Designing a minibinder against peptidyl-tRNA hydrolase

The starting design was a 72-residue minibinder that laid two helices against a eukaryotic peptidyl-tRNA hydrolase. All structures and binding changes here were computed, and none was observed in an experiment.

The target sequence was: MTDSTEASAVGDYLLQYIVVRKDLMKDKKVWNQGAIIAQACHASTAAIFETINDADTAKYLSDIDNMTKCILKADDEATLQQLSQELTTAKIAHKLWIEQPENIPTALATAPAYKSRVGAFFKNLKLLR

The starting binder was: NEDEEEERQEWIAELQAELQELQQEYAAVKARYKAAAADEGVDDDELQQYRSRMKYLLRMMDVVQDQLAALQ

Here is the predicted structure of the unmutated complex.
Amino acid sequence: MTDSTEASAVGDYLLQYIVVRKDLMKDKKVWNQGAIIAQACHASTAAIFETINDADTAKYLSDIDNMTKCILKADDEATLQQLSQELTTAKIAHKLWIEQPENIPTALATAPAYKSRVGAFFKNLKLLR
Amino acid sequence: NEDEEEERQEWIAELQAELQELQQEYAAVKARYKAAAADEGVDDDELQQYRSRMKYLLRMMDVVQDQLAALQ
């Protein structure tokens, strides 16, 4: 049993939320494990690069050993697109990765952001484990 | 309806199991950290790696706890 005092003392922190599509994983001949991981990496790298001059991204990268990433799964493409739409409306920087040649969204990654600012958008997505 | 409530209860159970697994992993890492910190021969880089892993686990527990709160 976790010490509840220690867990509840976790303050705010910078992280990336990364979401991959669970439905793609059903077609392992096309979307094998490595291909899915590559999609997450594409989204994560692009989100960081596109915000490279932001203070939050600089701070996140300054602590190389603690670049927290929370990896989640979405049931389908529509869920991923709606999440991107909500983040855009809230002006939360992120990358919806569009894979070519299929021209489909495959993964989403926030730029580094405080959990308190962005966490609510991800409460209904299960961890990928 | 009954289907939605059943799905919600299944999700809560999955999150509770995940939280328990994270708690067990955290306790194990913390014990190894304490043992390593008591050994004067241990490398500072190794101690920092334990601290980083503990920090990550606490943050994942925080995320799972928020998800549980949203379902309750």

The binder's first helix ran along the target's C-terminal tail, pairing E14 with target K126, and E18 and E21 with target R129. Farther along, its K30 paired with target E6. The second helix crossed target Y13, T68, C70 and K115. This design was the current lead until a variant surpassed it.

Step 1 made the edit R59->Y, and predicted binding paralleled the current lead. The arginine had packed against target Y13 and T68, hydrogen bonding to T68 and the Y13 backbone. Tyrosine kept the packing and the backbone bond and reached target V10, while the T68 bond and binder K55's contact with target N66 disappeared. Gains and losses may have cancelled, and the edit was not kept.

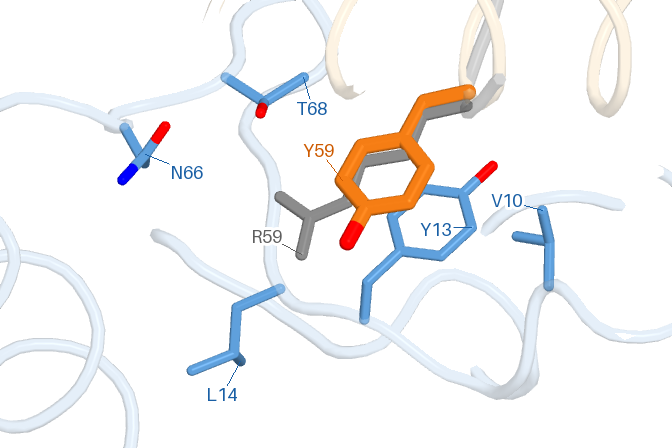
R59->Y is shown near target V10, Y13 and T68, with the old side chain gray, the new one orange and target residues blue. In every panel, a dashed line is a polar contact in that particular model; the text counts only contacts that most of the models share.

Step 2 tried D62->W, and the binder ended up binding worse in the prediction. Aspartate had made a hydrogen bond to target Y13 and a salt bridge with target K115. Tryptophan lay against both, and against target G11 and D12, but made neither polar interaction. Broader packing apparently could not replace a well-placed carboxylate.

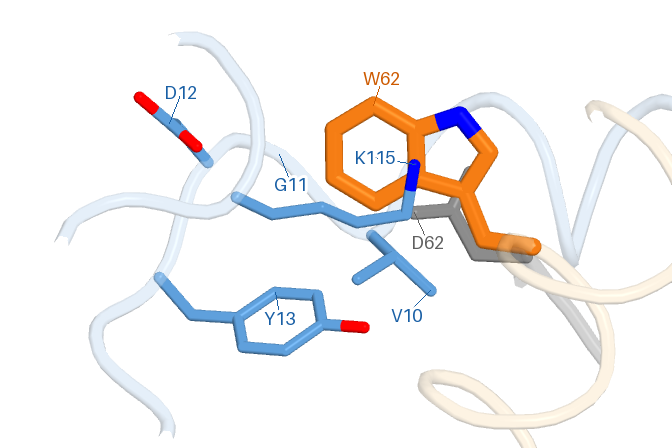
D62->W is shown beside target G11, D12, Y13 and K115.

Step 3 combined E18->S, Y56->E, L58->K and R59->H, and the variant was expected to lose much of its affinity. It could not be placed reliably on the target, so its contacts were unknown. Beforehand, E18 had rested on target L127 and R129, L58 on V10 and R59 on Y13 and T68, while Y56 only grazed T68 and K69. Losing nonpolar packing might have mattered, but no single edit could be blamed.

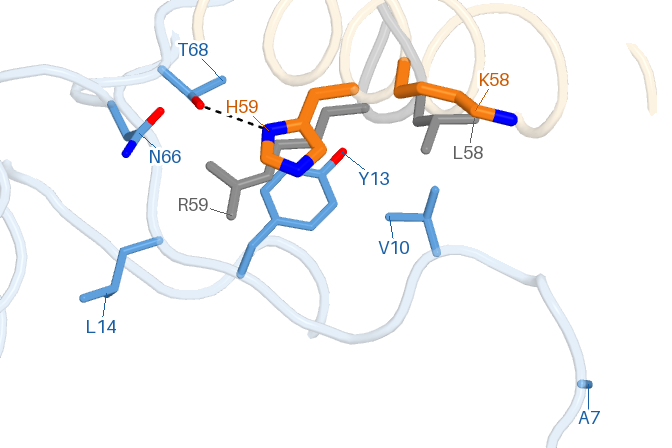
R59->H and L58->K are shown near target A7, V10, Y13 and T68.

Step 4 brought E14->R, Y26->H, M61->K and Q67->L, and the modelled interface bound worse. The binder lost E14's salt bridge with target K126 and Y26's packing on target E6, while position 61 had no lasting contact in either form. Leucine at 67 packed against target K123 and L127 but could not repeat glutamine's hydrogen bonds to the backbone of F122 and L125. Other packing shifted too, though the lost polar pairings offered a plausible explanation.

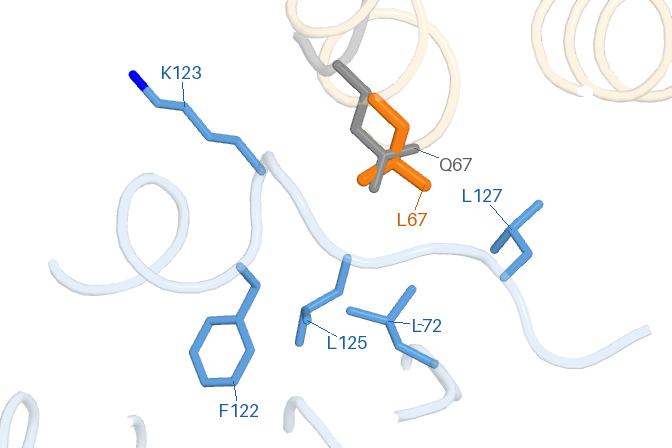
Q67->L is shown among target F122, K123, L125 and L127.

Step 5 introduced E21->Q, Y26->F, R59->L and D66->L, and predicted binding fell far below the current lead. No dependable bound arrangement emerged. The edits removed the acids that had paired with target R129 and K115, and altered residues facing target E6, Y13 and T68. Leaving those positive charges less compensated may have been costly.

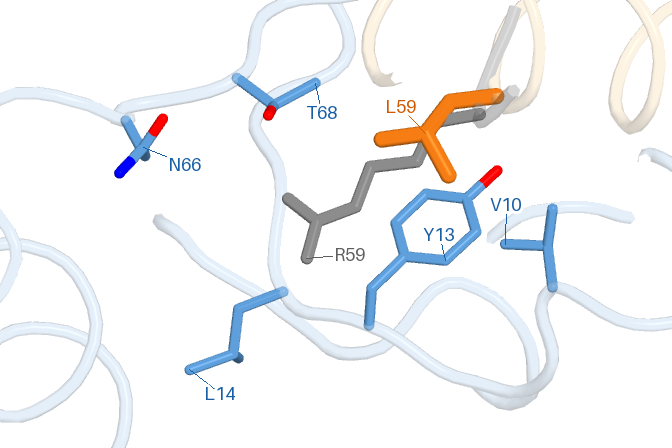
R59->L is shown near target V10, Y13 and T68.

Step 6 made E14->K, Q23->A, K30->R and D62->A, and the binder was predicted to end up binding far worse, with its position uncertain. Lysine at 14 reversed the charge facing target K126, and alanine at 62 could not supply the bonds to target Y13 and K115. These seemed likelier causes than shortening Q23, which had touched target T2, or keeping a positive charge opposite target E6.

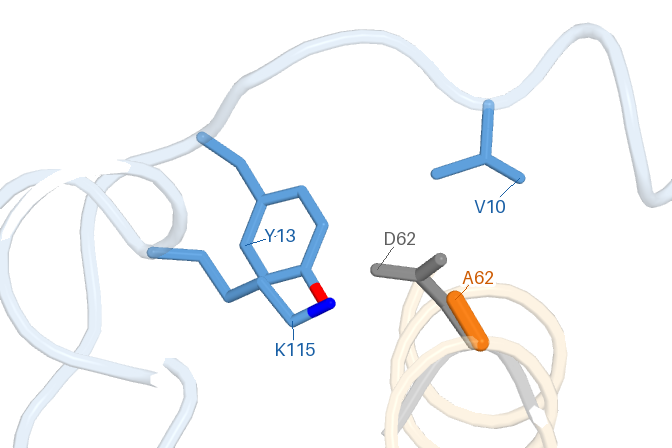
D62->A, laid onto the earlier design's pose, is shown with target V10, Y13 and K115.

Step 7 combined K30->L, Q65->R, Q67->Y and A70->R, and the variant was expected to lose a great deal of affinity. Again there was no trustworthy placement. The edits removed the lysine paired with target E6 and the glutamine bonded to the target's backbone. They also put a large cation where alanine had touched target K123, inviting crowding and repulsion. Q65 had only brushed target A7.

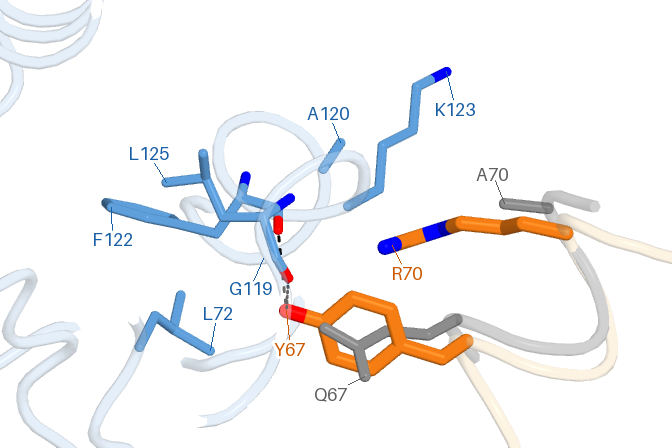
Q67->Y and A70->R are shown near target F122, K123 and L125.

Step 8 tested E18->I alone, and the modelled interface bound better. Glutamate had packed against target L127 and R129 and formed a salt bridge with the latter. Isoleucine gave up the bridge but kept both packing contacts, although binder V63 loosened from target C70. A nonpolar side chain probably suited the leucine and the arginine's hydrocarbon stem, and binder E21 remained to balance the charge. This variant became the current lead.

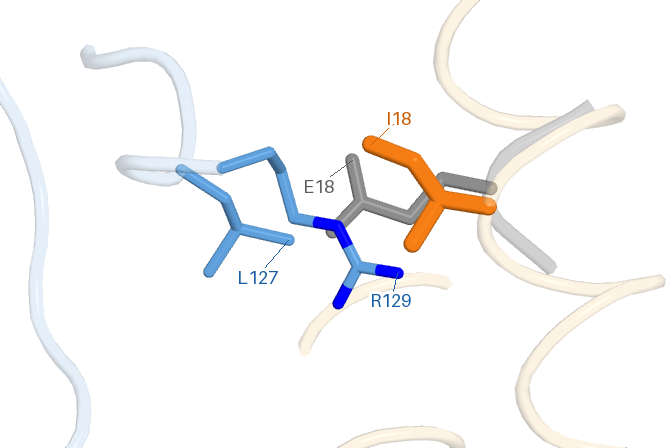
E18->I is shown against target L127 and R129.

Step 9 made W11->R, and predicted binding matched the current lead. Tryptophan had covered target N124, L125 and K126, whereas arginine touched only K126. The wider ring contact therefore seemed dispensable, but the edit offered no advantage and was left behind.

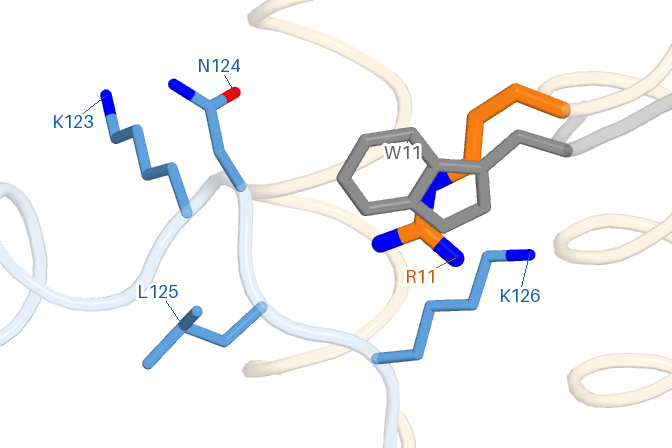
W11->R is shown beside target N124, L125 and K126.

Step 10 tried R59->H alone, and the binder was predicted to bind about as well as before. Histidine reproduced arginine's packing on target Y13 and T68 and its hydrogen bonds to T68 and the Y13 backbone. The site evidently did not need a long, charged side chain. The current lead stayed unchanged.

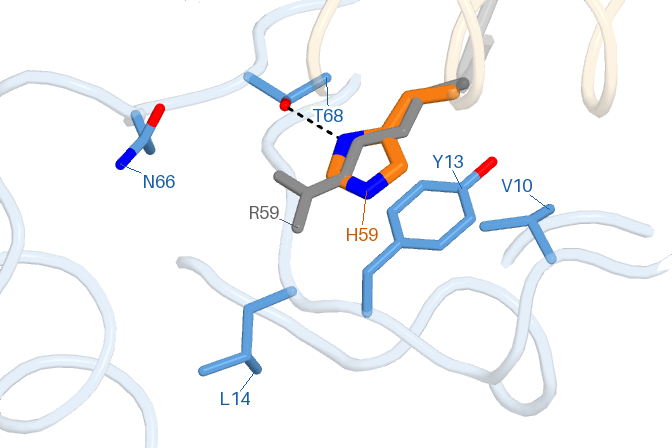
R59->H is shown near target Y13 and T68.

Step 11 combined K55->T, R59->H, V63->I and Q65->R, and the variant was expected to gain affinity. Isoleucine packed against target C70, which valine had by then only skimmed. Threonine drew back from target N66, histidine preserved the contacts at 59, and position 65 still hardly reached target A7. Binder S52 also gained a hydrogen bond to the backbone of target D65. Better filling near C70 was a reasonable explanation, but it was never tested separately. All four edits passed into the current lead.

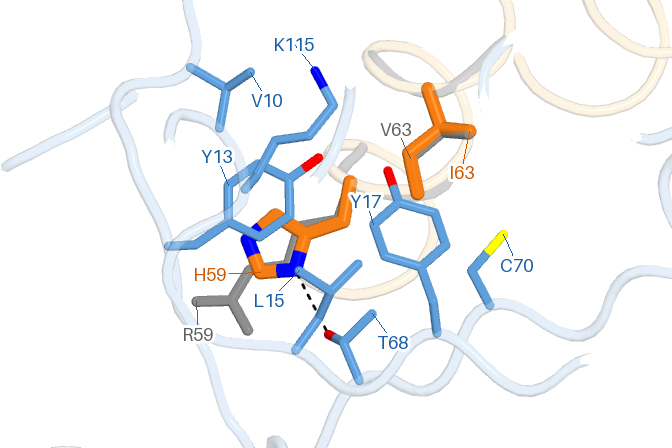
R59->H and V63->I are shown with target Y13, Y17, T68 and C70.

Step 12 made R51->V, and the modelled interface bound worse. Neither side chain held a lasting contact with the target, although neighbouring binder S52 lost its bond to the target D65 backbone. Valine is a poorer helix former than arginine, but the contacts alone left the result unexplained.

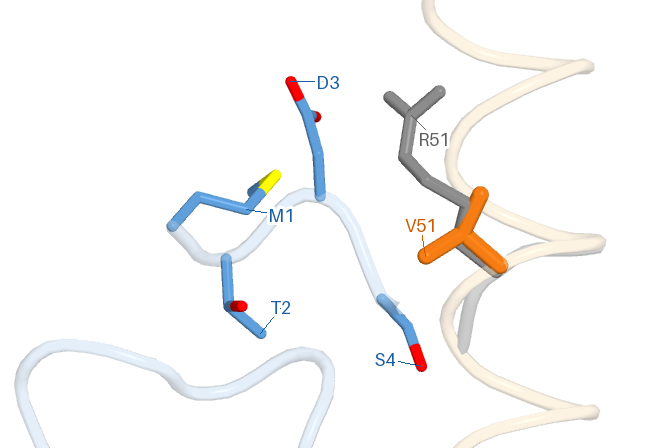
R51->V is shown near target M1, T2, D3 and S4.

Step 13 brought Y26->F, K30->M, L58->S and I63->T, and predicted binding dropped far short of the current lead. Methionine lost the salt bridge with target E6, which Y26 had only grazed. Serine lost leucine's packing on target A7, and threonine scarcely reached target C70. Binder E14 regained its bridge to target K126 and binder M60 met C70, but these apparently could not offset the lost charge pair and nonpolar bulk.

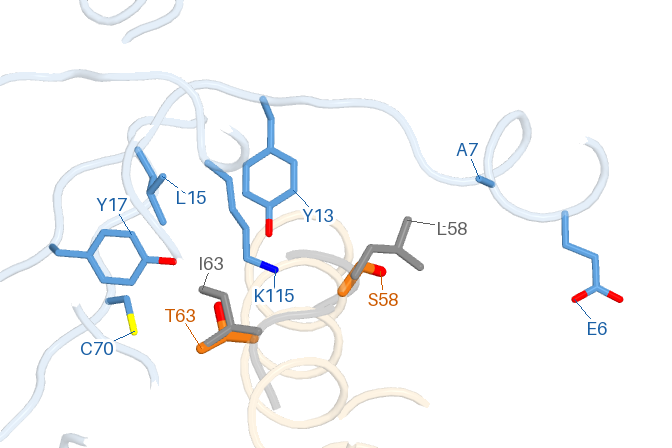
I63->T and L58->S are shown near target A7, Y13, Y17 and C70.

Step 14 introduced Q24->E, H59->R, D66->A and Q67->K, and the binder was predicted to bind far worse, with no reliable placement. Q24 had made no sustained contact, and arginine had served at 59 before. Suspicion therefore fell on losing D66's bridge to target K115 and replacing the backbone-binding Q67 with a lysine near target K123.

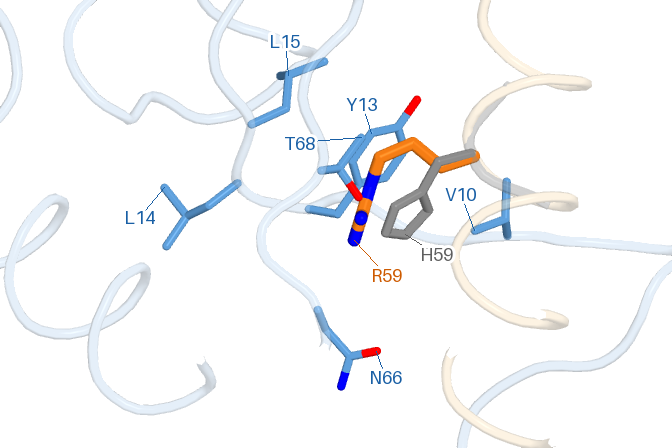
H59->R, laid onto the earlier design's pose, is shown with target Y13 and T68.

Step 15 tried S52->A, and the variant was expected to keep the affinity of the current lead. Serine's hydrogen bonds to target N66 and the D65 backbone gave way to simple packing on D65. Those bonds thus seemed to contribute little, making them a weak explanation for step 12. The edit was not adopted.

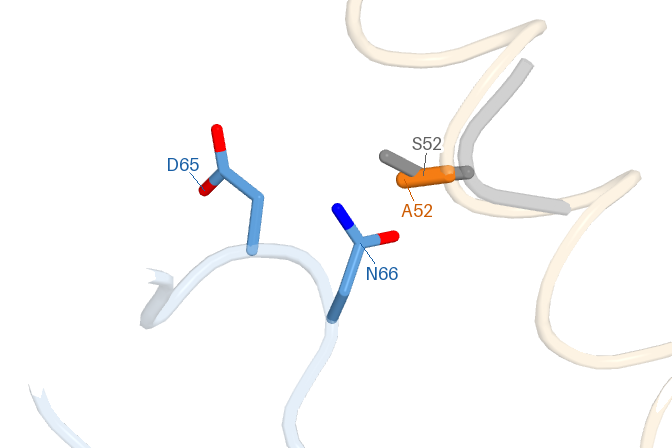
S52->A is shown beside target D65 and N66.

Step 16 made E14->T, and the modelled interface bound far worse, with no convincing bound arrangement. Glutamate had only just reached target K126 in the current lead, so direct contact did not explain a loss this large. Longer-range attraction or helix stability might have contributed. Every variant that replaced E14 had fared worse in the predictions.

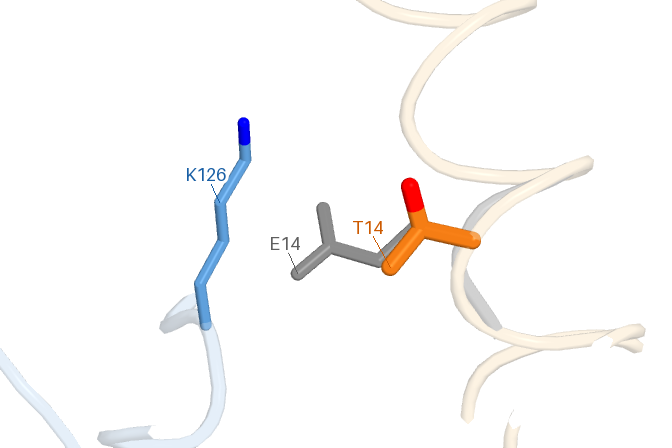
E14->T, laid onto the earlier design's pose, is shown near target K126.

The best design overall came from step 11 and carried E18->I, K55->T, R59->H, V63->I and Q65->R. Its interface was modelled with confidence, and it was predicted to bind far better than the start.

Its sequence was: NEDEEEERQEWIAELQAILQELQQEYAAVKARYKAAAADEGVDDDELQQYRSRMTYLLHMMDIVRDQLAALQ

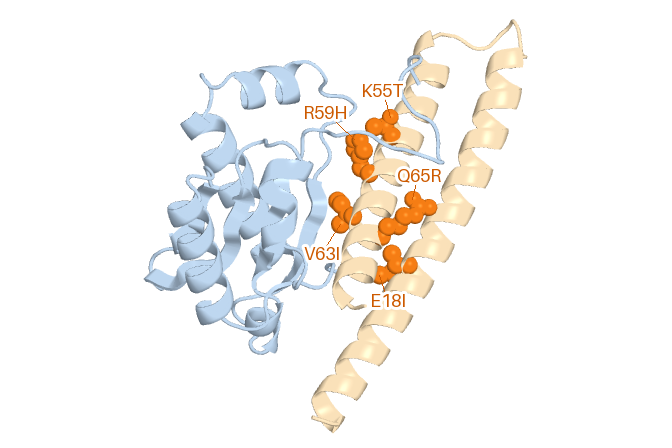
The whole final complex is shown with the target pale blue, the binder pale orange and side chains that differ from the start as orange spheres.

The predictions favored a binder with acids facing the target's positive charges: D62 and D66 at target K115, E21 at R129 and E14 near K126. They favored isoleucine at binder position 18, against target L127 and R129. Less certainly, they favored nonpolar bulk at 58 and 63, near target A7 and C70, a lysine at 30 for target E6, and glutamine at 67 for the backbone of target F122 and L125. The evidence for these, and for E21 and D66, came only from combined edits.

Binder position 59, against target Y13 and T68, accepted arginine, histidine or tyrosine, and positions 11 and 52 tolerated the substitutions tried. The changes to avoid, by these predictions, were tryptophan at 62, threonine at 14, valine at 51, and combinations that stripped away charge pairs, backbone hydrogen bonds or nonpolar packing.